Researcher: How does a binder grip a surface where charged and polar side chains are interspersed with greasy ones? That is the problem at this site on a DUF503 domain-containing protein from Anaerolineae, and the binder is a nanobody.

Target: MICVLECRFILPGCSSLKEKRSQVKPLINRLQREFNLSASEIDLQDIHDQAVIGCALISPDRVFMEKVMQRVVIFIEAYWKNMQLVDYKIEFY

Starting nanobody: QVQLQESGGGLVQPGGSLRLSCTASESNVRIFSMGWYRQISGKERELVARIFYLIDYTDYSDSVKGRFTITRDNTKNTVYLQMNSLKRGDTAVYYCNAFISYRGRYSRIWGQGTQVTVSS

Predicted starting complex, target first:
Amino acid sequence: MICVLECRFILPGCSSLKEKRSQVKPLINRLQREFNLSASEIDLQDIHDQAVIGCALISPDRVFMEKVMQRVVIFIEAYWKNMQLVDYKIEFY
Amino acid sequence: QVQLQESGGGLVQPGGSLRLSCTASESNVRIFSMGWYRQISGKERELVARIFYLIDYTDYSDSVKGRFTITRDNTKNTVYLQMNSLKRGDTAVYYCNAFISYRGRYSRIWGQGTQVTVSS
Repeated sequence: MICVLECRFILPGCSSLKEKRSQVKPLINRLQREFNLSASEIDLQDIHDQAVIGCALISPDRVFMEKVMQRVVIFIEAYWKNMQLVDYKIEFY
Repeated sequence: QVQLQESGGGLVQPGGSLRLSCTASESNVRIFSMGWYRQISGKERELVARIFYLIDYTDYSDSVKGRFTITRDNTKNTVYLQMNSLKRGDTAVYYCNAFISYRGRYSRIWGQGTQVTVSS
């Protein structure tokens, strides 16, 4: 099974795509290393003050993947305060 | 569809207490997290307190630690927020929020909000 966490953000005070990428890229890199998952910006790439980041895991264990994605949400809200997490959802494939 | 029903808001003096409750409407819903956010006038909505069911973790904002307590009733799909030692700065609309799975869909759902006003 593949589990995808989709996270929607606003970036208060961000006024350019260059500035947005400099804020988003460190978060993506940290999620990949901290949780050993795939992560990328998957929507709103042309909007300077919003982002959609997807995180993906592959495993036969649905509950394990659910737990990891909950820890991702906790981590983002505790340690990444320059980006506001406004919504998230999980999909399984 | 799953709905969140909130109650317990109102007007209270500084130093007073209120208890909020929030119940998810469907008995066959699977809850991953449930809790409270608030919106202080002129500010972004912020976390107050939240329980993560699957990993047994409780999260509080720094501004409410030691004054607010979130608890759950597993038999009723309900969370309670006990708010003690209320300050004028706690005046806000309080929104129940849950992350749930229902009929194979995972989603974040919101209550309608309840006003808490701390004033003398």

Modeller: The site spans a helical face, from Arg62 to Glu77, and neighbouring strand residues, including Tyr88, Ile90 and Phe92. Numbering is sequential along each chain, with no antibody scheme. Every structure and binding outcome here is a prediction, with no measurement behind it.

Researcher: In the nanobody, CDR1 Arg30 forms a salt bridge with target Glu66, and CDR2 Tyr57 rests on target Ile74. Which is predicted to bind more tightly, R30E+Y57P or the starting design?

Modeller: The starting design, by far. The variant has no reliable pose. Glutamate may repel Glu66, and proline may distort the backbone while removing an aromatic contact, but the two effects cannot be separated.

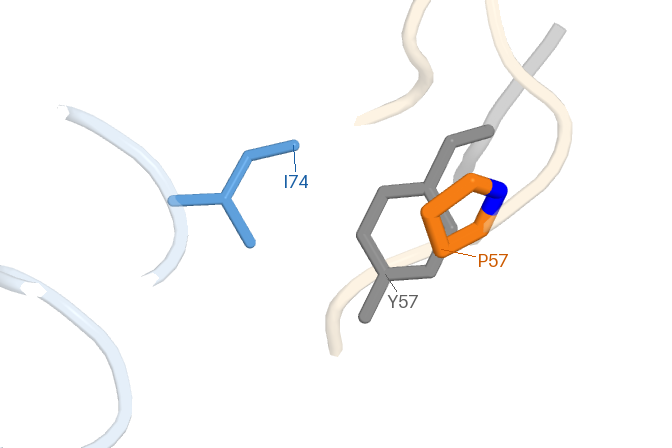
Y57P beside target Ile74, with the old side chain gray, the new one orange and target residues blue. Here and below, any dashes link polar atoms that lie close in one sampled model; only those that persist from model to model count as bonds in the text.

Researcher: Judge F52V, which replaces a CDR2 ring lying against target Gln70 and Ile74. Does predicted binding drop?

Modeller: Yes, steeply, and no convincing placement emerges. Valine is hydrophobic too, but probably too short to cover that stretch of helix.

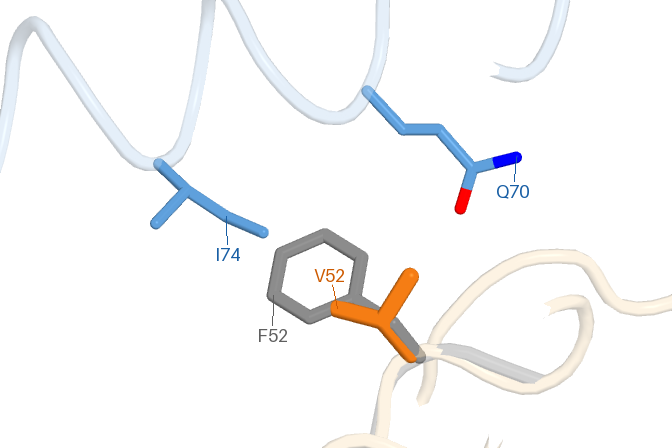
F52V with target Gln70 and Ile74, the variant laid onto the earlier design's pose.

Researcher: CDR3 Phe99 lies across target Tyr88, Lys89 and Ile90. Does F99V weaken predicted binding?

Modeller: Yes, it does. Of those three, Val99 reaches only Tyr88. Binder Phe32 gains contacts with target Gln70 and Ile90, but binder Tyr106 loses its hydrogen bond to target Arg62, binder Arg108 leaves Tyr88, and binder Arg30 nears the like-charged Arg62. The larger ring seems to seat CDR3 on the strand.

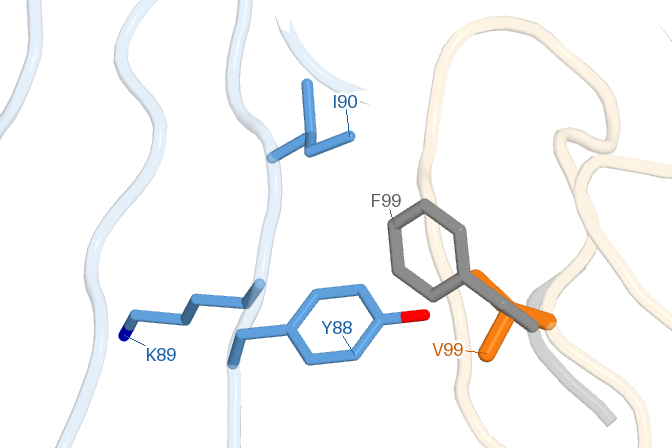
F99V with target Tyr88, Lys89 and Ile90.

Researcher: CDR3 Tyr106 hydrogen-bonds to target Arg62 and Glu66 and nestles against Glu66, Ile90 and Phe92. What does Y106F do to predicted affinity?

Modeller: It decreases sharply, leaving no trustworthy pose. Only the hydroxyl is removed, which suggests that its bonds to the charged pair matter and the ring alone is insufficient.

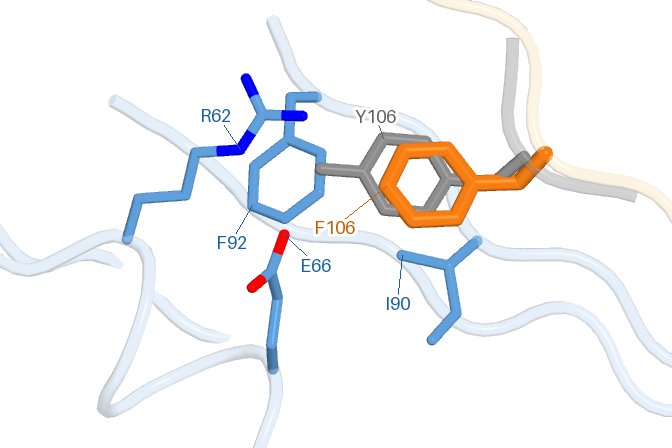
Y106F with target Arg62, Glu66, Ile90 and Phe92.

Researcher: CDR2 Leu54 leans on target Lys67. Compare L54A with the running best, still the starting design: which should bind more tightly?

Modeller: The running best, by a wide predicted margin. The variant finds no settled position. Lysine has a long hydrocarbon stem beneath its charge, and alanine presumably cannot cover it as leucine does.

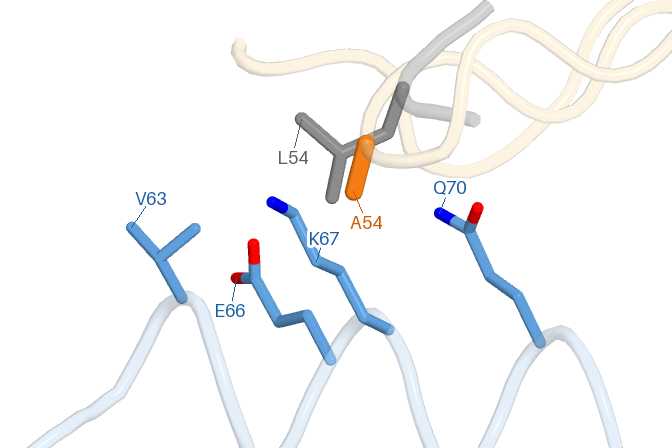
L54A with target Val63, Glu66, Lys67 and Gln70.

Researcher: Judge F32L, where the CDR1 phenylalanine presses on target Glu66 and Gln70. Does modelled binding drop?

Modeller: No, it climbs, and this variant becomes the running best. Leu32 stays against Glu66, and its backbone hydrogen-bonds to Gln70. A smaller hydrophobic side chain may let the loop settle more comfortably against the helix.

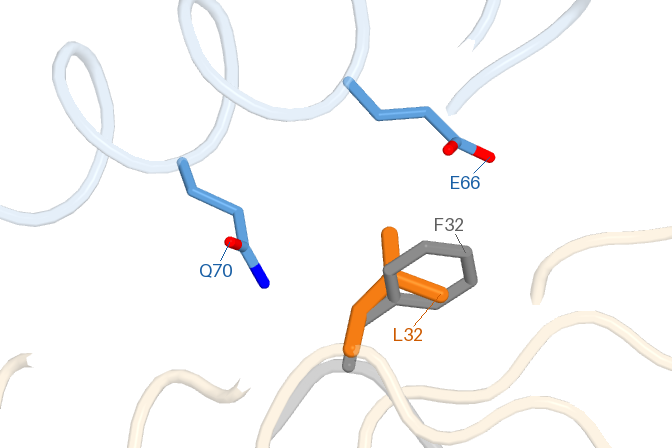
F32L with target Glu66 and Gln70.

Researcher: Binder Ser33 only grazes target Gln70 and Tyr88, while binder Tyr106 links target Arg62 and Glu66 with Ile90 and Phe92. Does S33R+Y106S weaken predicted binding?

Modeller: Yes, severely, and the pose becomes uncertain. Serine has a hydroxyl but lacks tyrosine's reach and ring. Given Y106F, that loss could be enough, though the bulky arginine may also crowd the interface.

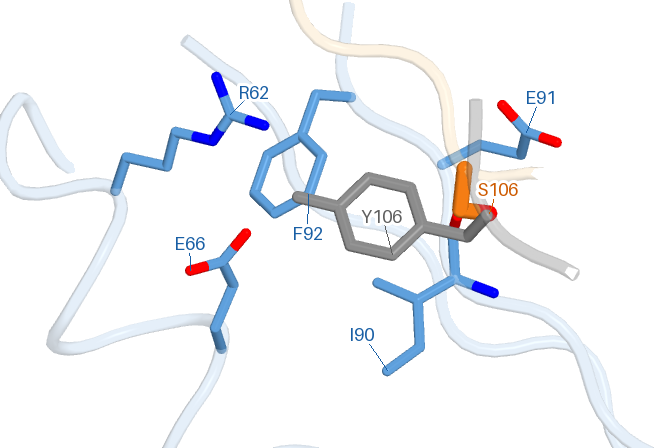
Y106S with target Arg62, Glu66, Ile90, Glu91 and Phe92.

Researcher: CDR1 Asn28 has no lasting target contact, and CDR2 Ile55 touches target Lys67 and Arg71. Evaluate the effect of N28D+I55V on predicted affinity.

Modeller: Affinity is predicted to increase, so both substitutions join F32L in the running best. Val55 keeps both contacts and adds Gln70, binder Phe52 picks up target Val73, and Asp28 still has no steady partner. A snugger CDR2 is plausible, but neither substitution can be credited alone.

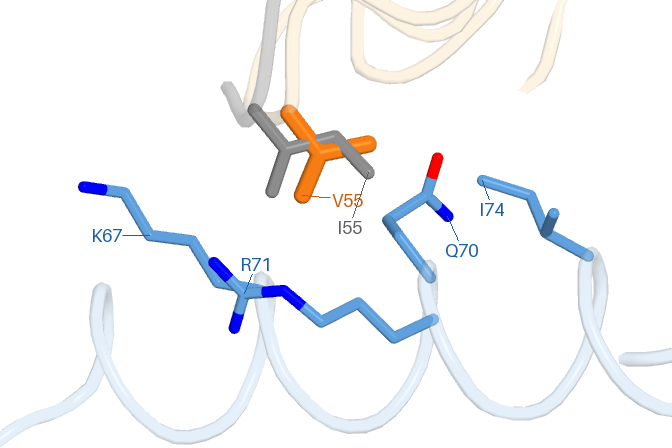
I55V with target Lys67, Gln70, Arg71 and Ile74.

Researcher: Binder Tyr57 covers target Ile74. Which is expected to bind more tightly, Y57L or the running best?

Modeller: The running best, by a long way. Leu57 still touches Ile74, so the contacts do not explain the loss. Tyrosine's broad, flat shape may matter here.

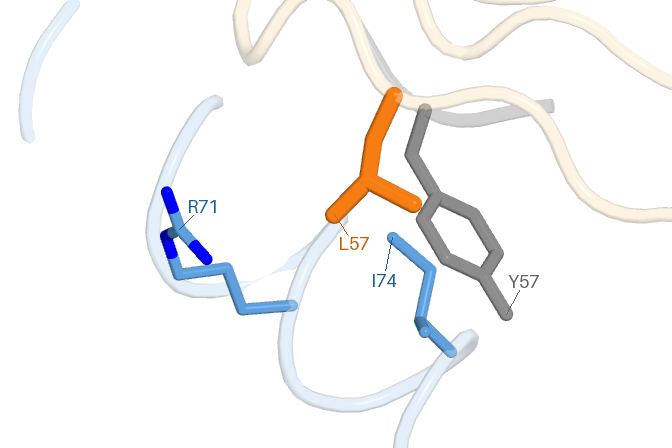
Y57L with target Arg71 and Ile74.

Researcher: Judge F99G, which removes the binder side chain spanning target Tyr88, Lys89 and Ile90. Does predicted binding drop?

Modeller: Yes, heavily, with no dependable pose. Glycine offers no side chain to pack and may loosen the loop. Its loss exceeds valine's, consistent with a need for hydrophobic bulk.

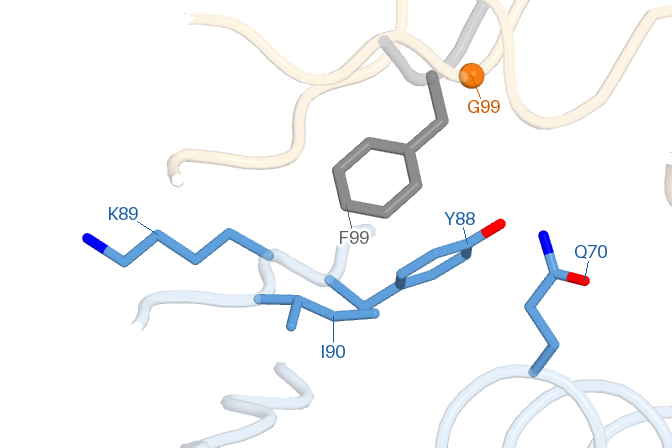
F99G with target Gln70, Tyr88, Lys89 and Ile90.

Researcher: Binder Leu54 now contacts target Glu66 as well as Lys67. Does L54Q weaken modelled binding?

Modeller: Yes, although less than alanine did. Gln54 keeps Lys67 and hydrogen-bonds to target Glu66 and Gln70. Meanwhile binder Leu32 trades Glu66 for Gln70, and binder Phe52 loses target Val73. Hydrogen bonds formed at the expense of bonds to water may not repay the loss of leucine's nonpolar surface.

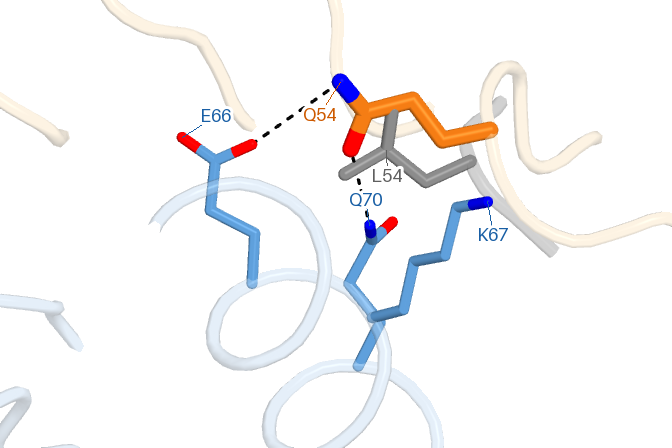
L54Q with target Glu66, Lys67 and Gln70.

Researcher: Binder Leu32 sits on target Glu66, and binder Phe99 on target Tyr88, Lys89 and Ile90. How does L32G+F99D affect predicted affinity?

Modeller: It decreases greatly, and no clear binding mode remains. Two hydrophobic contacts go at once, and aspartate would bring a charge to a largely nonpolar patch. Either could be responsible.

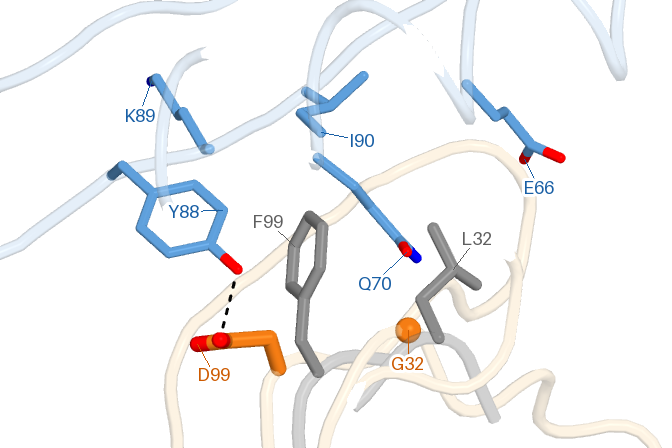
F99D and L32G with target Glu66, Gln70, Tyr88, Lys89 and Ile90.

Researcher: L32Y+V55T replaces the binder's leucine on target Glu66 and its valine on target Lys67, Gln70 and Arg71. Is the variant or the running best predicted to bind more tightly?

Modeller: The running best, by far. The variant cannot be placed with confidence. Tyrosine may crowd position 32, and threonine puts a hydroxyl where a methyl met the target, but neither is tested alone.

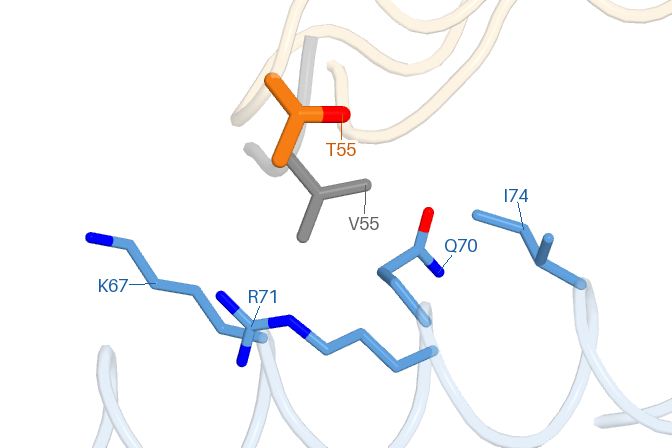
V55T with target Lys67, Gln70, Arg71 and Ile74, the variant laid onto the earlier design's pose.

Researcher: CDR2 Arg50 forms a salt bridge with target Glu77. Judge R50L: does predicted binding drop?

Modeller: Yes, substantially. The pose shifts and Leu50 lands on target Ile74. Binder Phe52 leaves Ile74 and Val73 for Lys67, and binder Leu54 loses Glu66. New contacts from binder Leu32 and Ser33 to target Gln70 do not compensate. The salt bridge probably holds CDR2 in register along the helix.

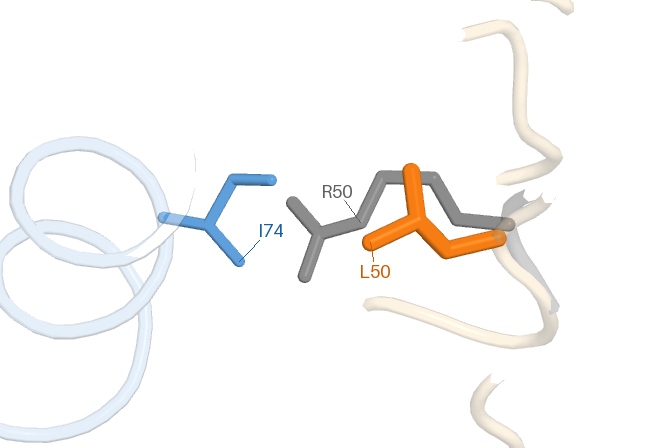
R50L with target Ile74, the old binder laid onto the new pose.

Researcher: Binder Ser33 makes only glancing contact with target Gln70 and Tyr88. Does S33N weaken predicted binding?

Modeller: No, it strengthens it, and S33N joins the running best. Asn33 hydrogen-bonds to both residues, and binder Arg108 gains a hydrogen bond to Tyr88. Binder Leu32 moves from target Glu66 to Gln70, while binder Val55 loses Gln70 and Phe99 loses Lys89. The amide seems just long enough to bridge helix and strand, without giving up a hydrophobic side chain as L54Q did.

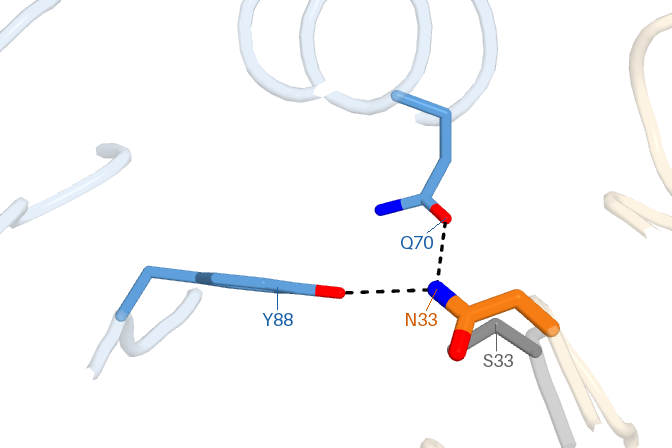
S33N with target Gln70 and Tyr88.

Researcher: In CDR3, Arg105 has no persistent target contact, while Arg108 rests on target Tyr88 and hydrogen-bonds to it. Evaluate the effect of R105V+R108G on predicted affinity.

Modeller: There is no discernible effect, so the running best stands. Neither new residue holds a target contact, and binder Phe99 regains target Lys89. The Arg108 contacts look dispensable, though the paired substitution could mask a cost.

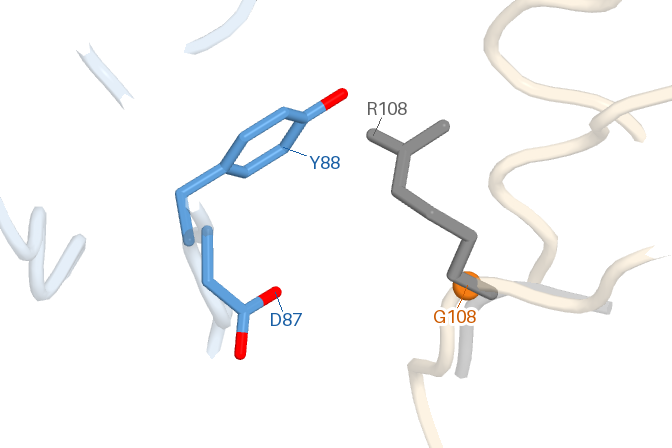
R108G with target Asp87 and Tyr88.

Researcher: Which design is best overall?

Modeller: The one carrying N28D+F32L+S33N+I55V. It is predicted to bind far better than the starting design, with a confidently modelled interface.

Final nanobody: QVQLQESGGGLVQPGGSLRLSCTASESDVRILNMGWYRQISGKERELVARIFYLVDYTDYSDSVKGRFTITRDNTKNTVYLQMNSLKRGDTAVYYCNAFISYRGRYSRIWGQGTQVTVSS

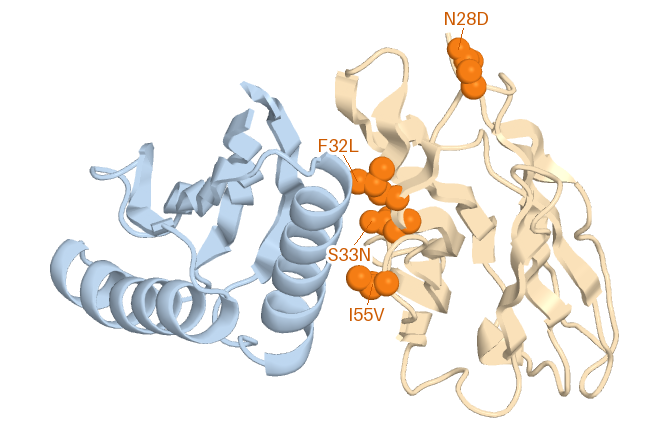
The final complex, with the target pale blue, the binder pale orange and side chains that differ from the start as orange spheres.

Researcher: What does this target want from a binder?

Modeller: The predictions favor hydrophobic packing framed by well-placed polar groups. On the helix, they favor binder Phe52 and Tyr57 over target Ile74, and Leu54 against the stem of target Lys67. Leucine is preferred to phenylalanine at binder position 32. Valine suits 55, though its gain came together with Asp28. On the strand, they favor the bulk of binder Phe99 over target Tyr88 and Ile90.

The favored polar links are binder Arg50 to target Glu77, binder Asn33 to target Gln70 and Tyr88, and the hydroxyl of binder Tyr106 to target Arg62 and Glu66. Binder Arg30 also pairs with Glu66, but is never changed alone.

The predictions disfavor shrinking the side chains at binder positions 52, 54, 57 or 99, making 54 polar, or removing the charge at 50 or the hydroxyl at 106. Positions 105 and 108 appear more forgiving.